Substitutions in a minibinder against a Bacilli mRNA interferase

The target was an mRNA interferase from Bacilli, or possibly one domain of it: MAIKKDIKRGDIFFADLSPVVGSEQGGQRPVVIVQNNVGNQHSPTVIVAPITAKIAKPKLPTHVGLPAESVDTGIGKDSVILLEQIRTLDKRRLQDKIGTVPAELVVKIDQALFISLGLV

The starting design was an 89-residue minibinder: SAEAMIKYQDELIAELEDLLKKGAKISRETIIKMFRGFLAEYMSFVAKELAKPDEEEGTIGGVTFKEWDELMAKMERVIDLFFALLRQQ

Predicted structure:
């Protein structure tokens, strides 16, 4: 029997984001799950934000930093969550779970989402 | 310039801290307009610096890594204060 993938808000998975155009973050990369857990359980899709190490620290109000020393993330280098580039993905695009965001960063993710979506 | 943006951030932080301390009653609309004004200035500054080639090692655009650290720390402080002000209403 296939084991159901457990997906929670704040989880970090590898995912294939291709194809993309222009400035869109693409390729095989870590993503953080930002969708609510009811949707994560019941929907065939998830909402994610890509993570990049191309910049080590946030530059925009829609960025959240992931320090290298945050061992729970599974990334191991300074990186940035890009909340201006959230996407809907089919769950089949998710590969291995590699970690979770620290609980203290969830508030920062929420703030960045509010800013990104014009809710403030 | 980075110095000018840091000064702007400092002045805004001081104003927001004072409003919170006073328990100022401010409409949600006014708080959001203040925040959007800050975002426009900050985004314009960042876009300008990211469009430049790095001036030398240890910079992104014309801004040093130390200056970026300060800008980002203050940007995060401004954001925290705006959300605190919204919650206070």
């Amino acid at each position: 029997m296939a084991i159901k993938k457990d997906i929670k808000r704040g989880d970090i998975f590898f995912a294939d984001l291709s194809p993309v155009v222009g400035s869109e973050q693409g390729g095989q990369r870590p993503v953080v799950i930002v969708q609510n857990n009811v949707g994560n359980q019941h929907s065939p899709t998830v909402i994610v934000a890509p993570i990049t190490a191309k910049i080590a620290k946030p530059k925009l109000p829609t960025h959240v930093g992931l320090p290298a020393e945050s061992v729970d993330t599974g990334i191991g280098k300074d990186s940035v969550i890009l909340l201006e580039q959230i996407r809907t993905l089919d769950k089949r695009r998710l590969q291995d779970k590699i970690g979770t965001v620290p609980a203290e960063l969830v508030v920062k993710i929420d703030q960045a989402l509010f800013i990104s979506l014009g809710l403030v | 310039s980075a110095e000018a943006m840091i000064k702007y951030q400092d002045e805004l932080i001081a104003e927001l801290e004072d409003l919170l301390k006073k328990g100022a009653k401010i409409s949600r609309e006014t708080i959001i307009k203040m925040f959007r004004g800050f975002l426009a200035e900050y985004m314009s500054f960042v876009a300008k610096e990211l469009a430049k080639p790095d001036e030398e090692e240890g910079t992104i655009g014309g801004v040093t890594f130390k200056e970026w650290d300060e800008l980002m720390a203050k940007m995060e402080r401004v954001i925290d204060l705006f959300f605190a002000l919204l919650r206070q209403q």

Every structure described here, and every gain, loss or lack of change in binding, was computed rather than measured.

The first mutant carried F83L, in the binder's third helix, where Phe83 lay against target Gln111, Phe114 and Val120. Its predicted grip was looser than that of the starting design, which served as the reference. The complex could not be modelled reliably, but leucine may have been too small to replace the ring.

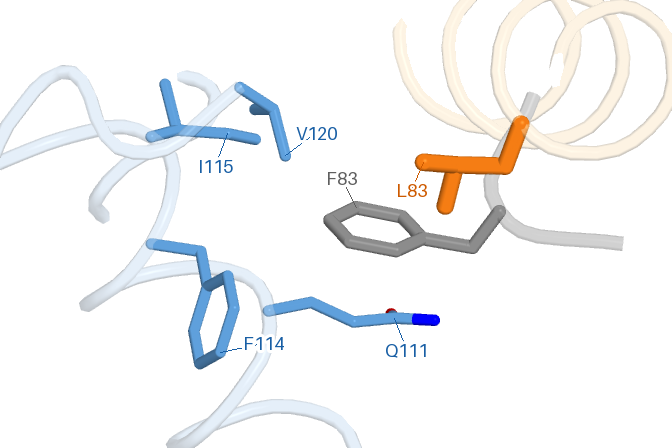
F83L is shown with the old side chain in gray, the new one in orange, and target Gln111, Phe114, Ile115 and Val120 in blue. Each close-up shows one of several predicted models, with close polar atoms joined by dashes; a bond that most other predictions lack is treated as absent in the text.

F83Y added a hydroxyl to the same ring. This mutant was predicted to bind far less avidly than the reference. Again no dependable structure emerged, though the cost of burying a polar group against a largely nonpolar surface was a plausible cause.

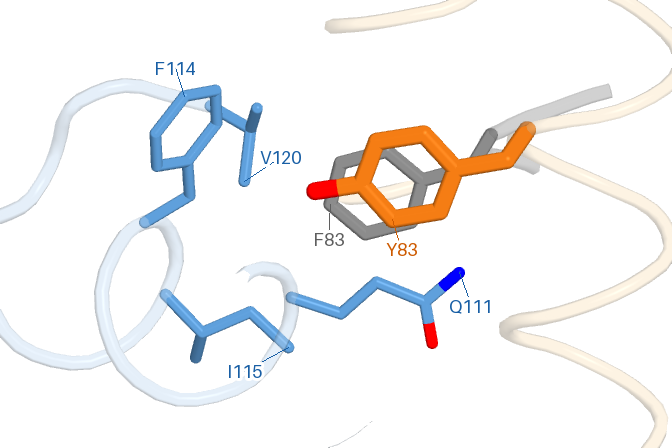
F83Y is shown with target Gln111, Phe114, Ile115 and Val120.

L50E replaced a second-helix leucine that had no steady contact with the target. Computed affinity increased, and the mutant became the reference. Glu50 only grazed target Lys59, so the benefit may have come from general attraction between the acid and that lysine-bearing loop.

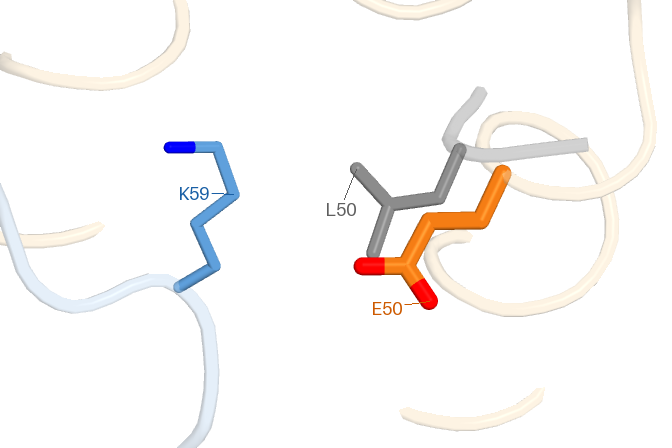
L50E is shown with target Lys59.

In R36W+D69W+M75L, the outgoing Arg36 had hydrogen-bonded to the backbone of target Gly118 and Val120 and rested on Val120. Binder Asp69 had formed a salt bridge with target Lys57, and binder Met75 had touched target Pro61. Predicted binding deteriorated sharply. Trp36 met target Ile115 and kept the Val120 hydrogen bond but not that to Gly118, Trp69 lay on Lys57, and Leu75 stayed on Pro61. The lost polar interactions probably outweighed a new salt bridge from binder Glu76 to target Lys108, although no substitution could be blamed individually.

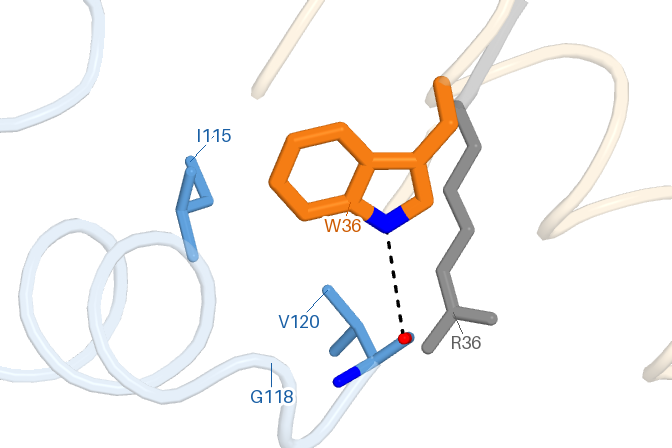
R36W is shown with target Ile115, Gly118 and Val120.

A73E changed a third-helix alanine that lacked a stable target partner. The mutant was modelled as binding about as tightly as the reference and was not kept. Glu73 found no partner either, suggesting that added negative charge helped only when suitably placed.

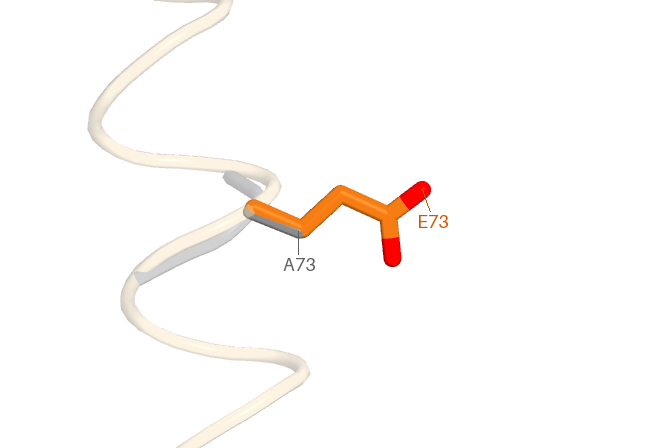
A73E is shown, with no target residue close enough to draw.

A14S altered an alanine of the first helix, also out of contact with the target. The mutant was expected roughly to equal the reference, which stayed in place. Ser14 likewise remained outside the interface, presumably explaining the indifference.

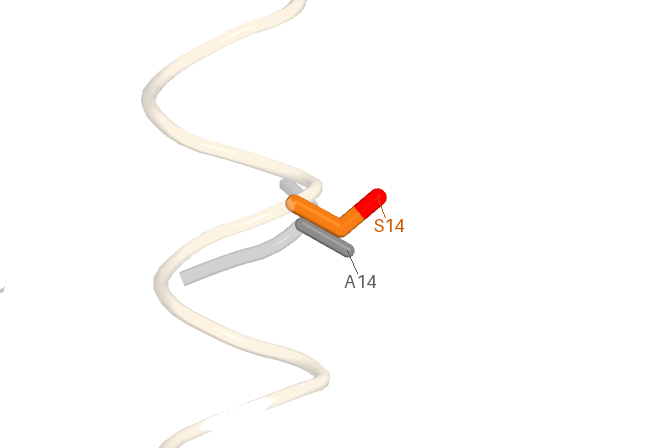
A14S is shown, with no target residue within drawing range.

F35W enlarged a second-helix ring that sat on target Ile115 and Val120. The predicted grip tightened, and this mutant, still carrying L50E, became the reference. Trp35 kept both contacts and extended to target Pro61, while binder Glu76 gained a salt bridge to target Lys108. The broader indole may have helped by spanning neighboring nonpolar patches.

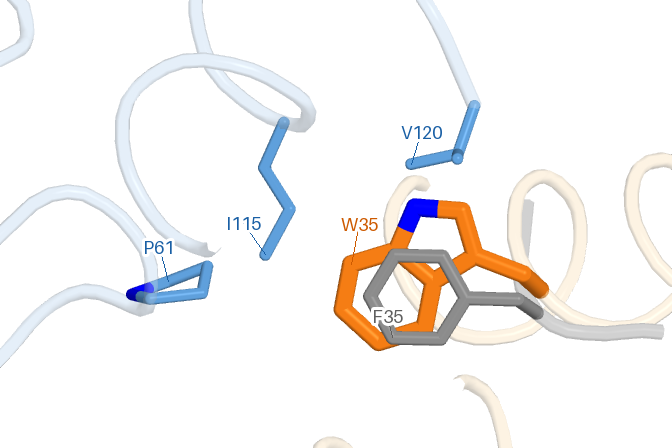
F35W is shown with target Pro61, Ile115 and Val120.

W35F+F65Y+M72E reversed that substitution and changed two third-helix residues: Phe65, which had no steady contact, and Met72, which lay along target Pro58, Lys59 and Leu60. The mutant was predicted to bind more avidly and became the reference. Phe35 gave up target Pro61, Tyr65 reached target Ala56, and Glu72 rested on Pro58 and Lys59 while hydrogen-bonding to the Lys59 backbone. Binder Leu39, Met43 and Val46 gained nonpolar contacts, whereas the salt bridges from binder Glu50 to target Lys59 and binder Glu76 to target Lys108 disappeared. The backbone bond may have seated the loop better, but this mutant alone could not apportion the credit.

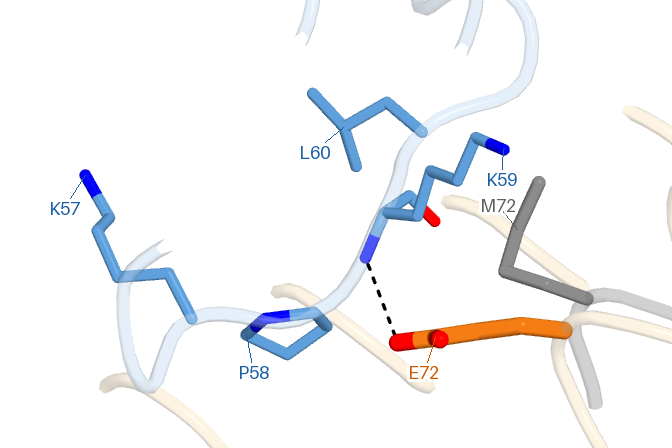
M72E is shown with target Lys57, Pro58, Lys59 and Leu60.

F35Y put a hydroxyl on the restored ring, beside target Ile115 and Val120. Computed affinity fell steeply. Tyr35 retained both partners, but binder Arg36 lost its bond to target Gly118 and its packing against Val120, and binder Leu39 left Ile115. Since the larger tryptophan had been accepted earlier, the hydroxyl was a likelier culprit than bulk.

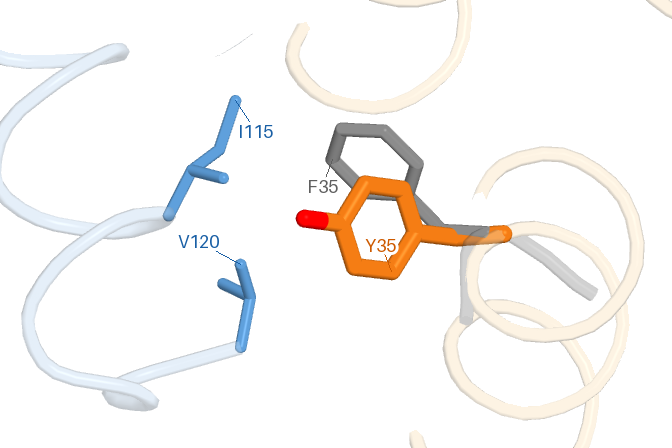
F35Y is shown with target Ile115 and Val120.

E72M returned methionine in place of the glutamate bonded to the backbone of target Lys59. Modelled binding deteriorated greatly. Met72 covered target Pro58, Lys59 and Leu60 without that bond, and a renewed salt bridge from binder Glu50 to Lys59 did not compensate. This reversion isolated Glu72 as important to the reference, probably through its hydrogen bond and its charge.

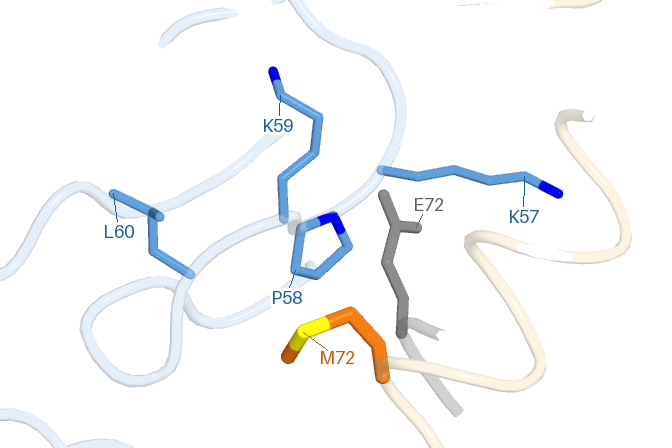
E72M is shown with target Lys57, Pro58, Lys59 and Leu60.

L86V shortened a leucine near the end of the third helix that only brushed target Val120. The mutant was predicted to bind much less tightly than the reference. Val86 made no steady contact, and binder Phe82 now met Val120. These small changes did not explain so large a loss, though valine's poor helix propensity may have contributed.

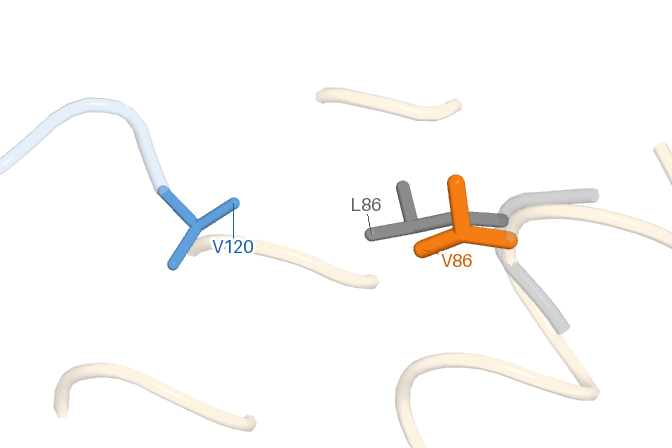
L86V is shown with target Val120.

F35Y+I79V+L86K changed the ring on target Ile115 and Val120, a third-helix isoleucine on target Pro61 and Ile115, and the leucine bordering Val120. The mutant was expected to fall far short of the reference. Tyr35 kept its partners, Val79 no longer reached Pro61, and Lys86 skimmed target Phe114, Leu119 and Val120. F35Y had been very costly alone, so any further harm from the other two remained uncertain.

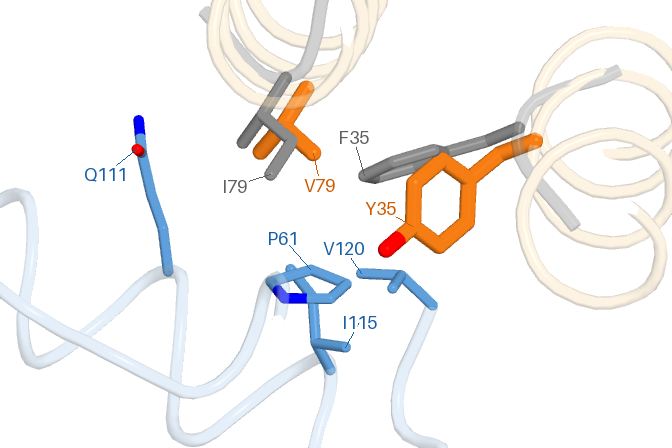
F35Y and I79V are shown with target Pro61, Gln111, Ile115 and Val120.

E72Y placed an aromatic ring where the glutamate had engaged target Pro58 and Lys59. The computed grip loosened. Tyr72 touched only Lys59, without the backbone bond, and the reference's salt bridge from binder Glu76 to that lysine was lost. As with methionine, packing apparently could not replace the carboxylate.

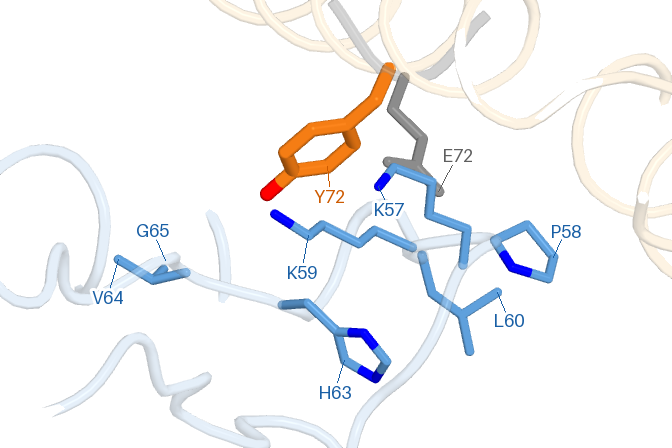
E72Y is shown with target Lys57 through Leu60 and His63 through Gly65.

Y42W+E50F+I79S replaced binder Tyr42 on target Pro61, Glu50, which now lay on target Pro58, and Ile79 on target Pro61 and Ile115. The mutant was predicted to bind far less avidly than the reference. Trp42 stayed on Pro61 and Phe50 covered target Lys57 and Pro58, but Ser79 scarcely reached Ile115, and binder Leu39 and Met43 lost contacts. A small polar residue in the nonpolar center was a likely cause, though it was not tested alone.

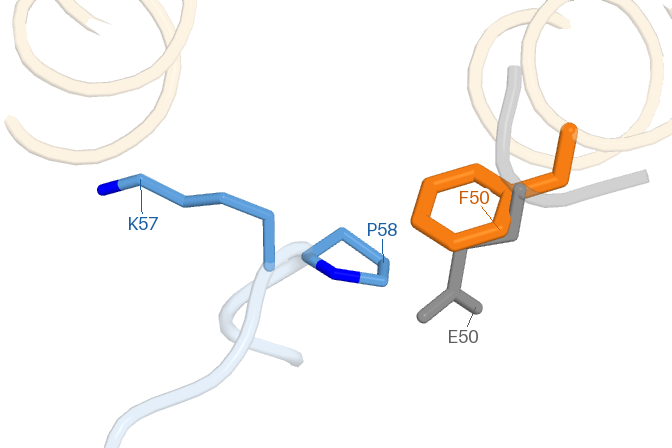
E50F is shown with target Lys57 and Pro58.

R36T+M43L+E72Q changed the arginine and glutamate that bonded to the target's backbone, along with a second-helix methionine on target Leu60 and Pro61. Predicted affinity decreased greatly. Thr36 merely grazed target Val120, Leu43 kept only Pro61, and Gln72 touched target Lys59 with no hydrogen bond. Binder Glu76 also lost its salt bridge. Releasing the backbone at both ends of the interface plausibly accounted for the loss.

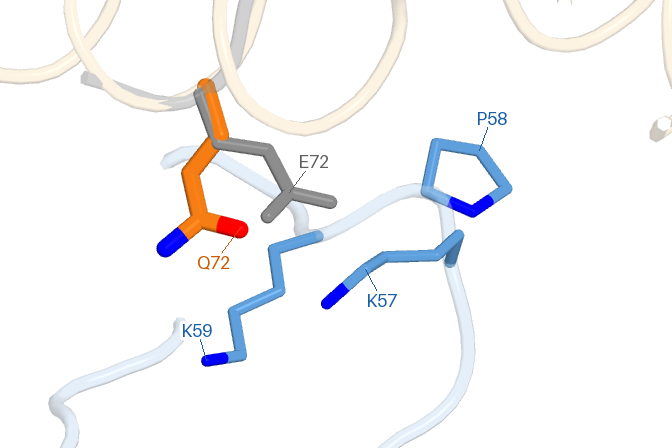
E72Q is shown with target Lys57, Pro58 and Lys59.

E76Q neutralized the third-helix glutamate paired with target Lys59. Modelled binding deteriorated severely. Gln76 made only glancing contact with target Lys108, and binder Glu50 took up Lys59, while it and binder Val46 left target Pro58. Because glutamine nearly matches glutamate in shape, the charge at this position was probably what mattered.

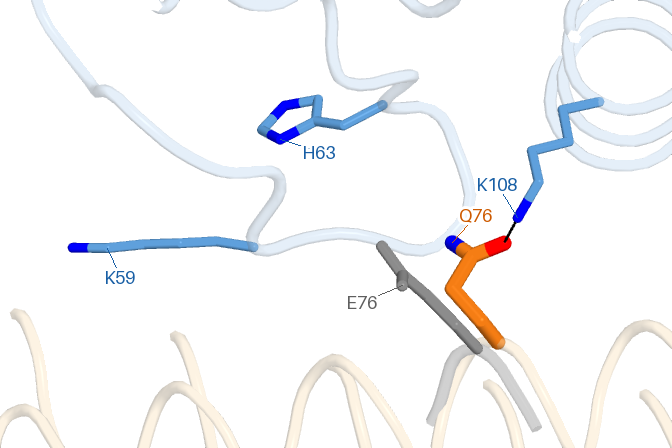
E76Q is shown with target Lys59, His63 and Lys108.

E50D+F83K+L86R altered the glutamate on target Pro58, the ring on target Gln111, Phe114, Ile115 and Val120, and the leucine beside Val120. The mutant was computed to bind far less tightly than the reference. Asp50 paired with target Lys59, Lys83 hydrogen-bonded to Gln111, and Arg86 lay on Val120. The new contacts apparently could not repay the loss of the ring and of nearby packing by binder Ile32, Arg36 and Leu39, though the individual effects were unresolved.

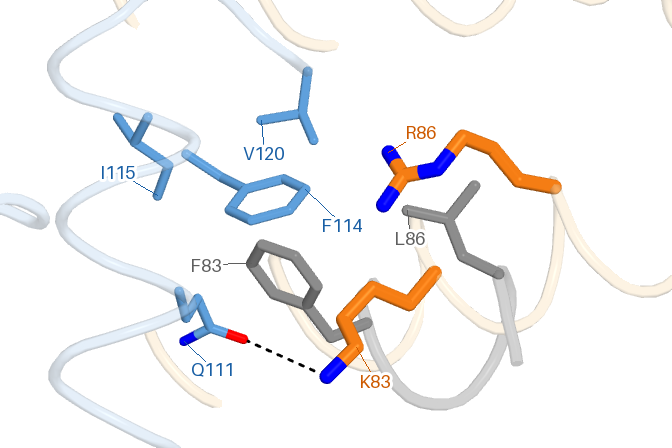
F83K and L86R are shown with target Gln111, Phe114, Ile115 and Val120.

I60D+W68I+I79M changed a binder loop isoleucine on target Lys57 and Pro58, a third-helix tryptophan on Pro58, and the isoleucine on target Pro61 and Ile115. The mutant was expected to fall short of the reference. Asp60 lost contact, Ile68 spread over target Ala56, Lys57 and Pro58, and Met79 kept both partners. New salt bridges formed elsewhere, but binder Val46 and Glu50 left Pro58. Poorer coverage of that proline was one possible cause.

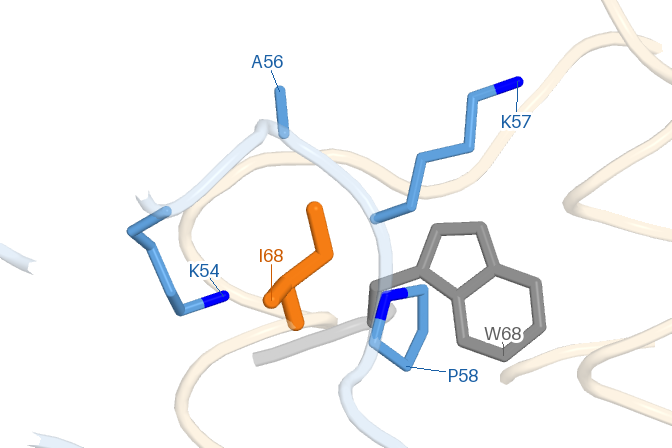
W68I is shown with target Lys54, Ala56, Lys57 and Pro58.

R36L+E72L+I79M put leucines in place of the residues bonded to the backbone of target Gly118, Val120 and Lys59, and again replaced the isoleucine on target Pro61 and Ile115. The predicted grip was much loosened. No trustworthy model of the complex resulted, but neither leucine side chain could have supplied those hydrogen bonds.

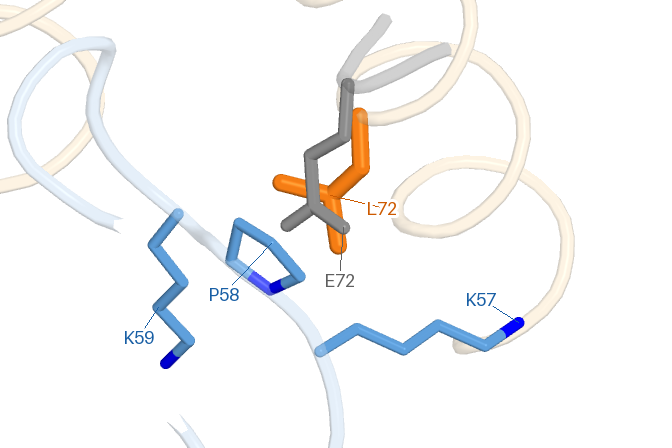
E72L is shown with target Lys57, Pro58 and Lys59.

The best design therefore carried L50E+F65Y+M72E. Its interface was modelled with confidence, and it was predicted to bind far better than the starting design.

Its sequence was: SAEAMIKYQDELIAELEDLLKKGAKISRETIIKMFRGFLAEYMSFVAKEEAKPDEEEGTIGGVTYKEWDELEAKMERVIDLFFALLRQQ

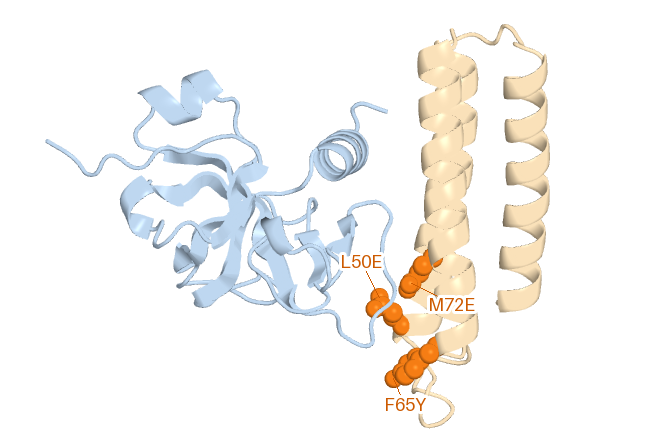
The whole complex is shown with the target in pale blue, the binder in pale orange, and the side chains of L50E, F65Y and M72E as orange spheres.

The predictions favored a nonpolar center flanked by hydrogen bonds to the target's backbone. Binder Ile32, Phe35, Leu39, Tyr42, Met43, Val46, Met75, Ile79 and Phe83 covered the surface formed by target Leu60, Pro61, Phe114, Ile115 and Val120. Binder position 35 suited phenylalanine or tryptophan, position 83 phenylalanine, and position 86 leucine despite its light contact. On one flank binder Arg36 held the backbone of target Gly118 and Val120, although it was replaced only in combinations. On the other, target Lys59 called for glutamates at binder positions 72 and 76, one for its backbone and one for its charge. Binder Glu50 was preferred to leucine, while the contact of binder Tyr65 with target Ala56 and the salt bridge of binder Asp80 with target Lys108 were never assessed separately.

The predictions disfavored tyrosine at binder position 35 or 83, smaller side chains at 83 or 86, and removal of the carboxylate at 72 or 76. Combinations that replaced binder Arg36 or Ile79 also fared poorly, and a salt bridge gained elsewhere was no dependable substitute for any of these features.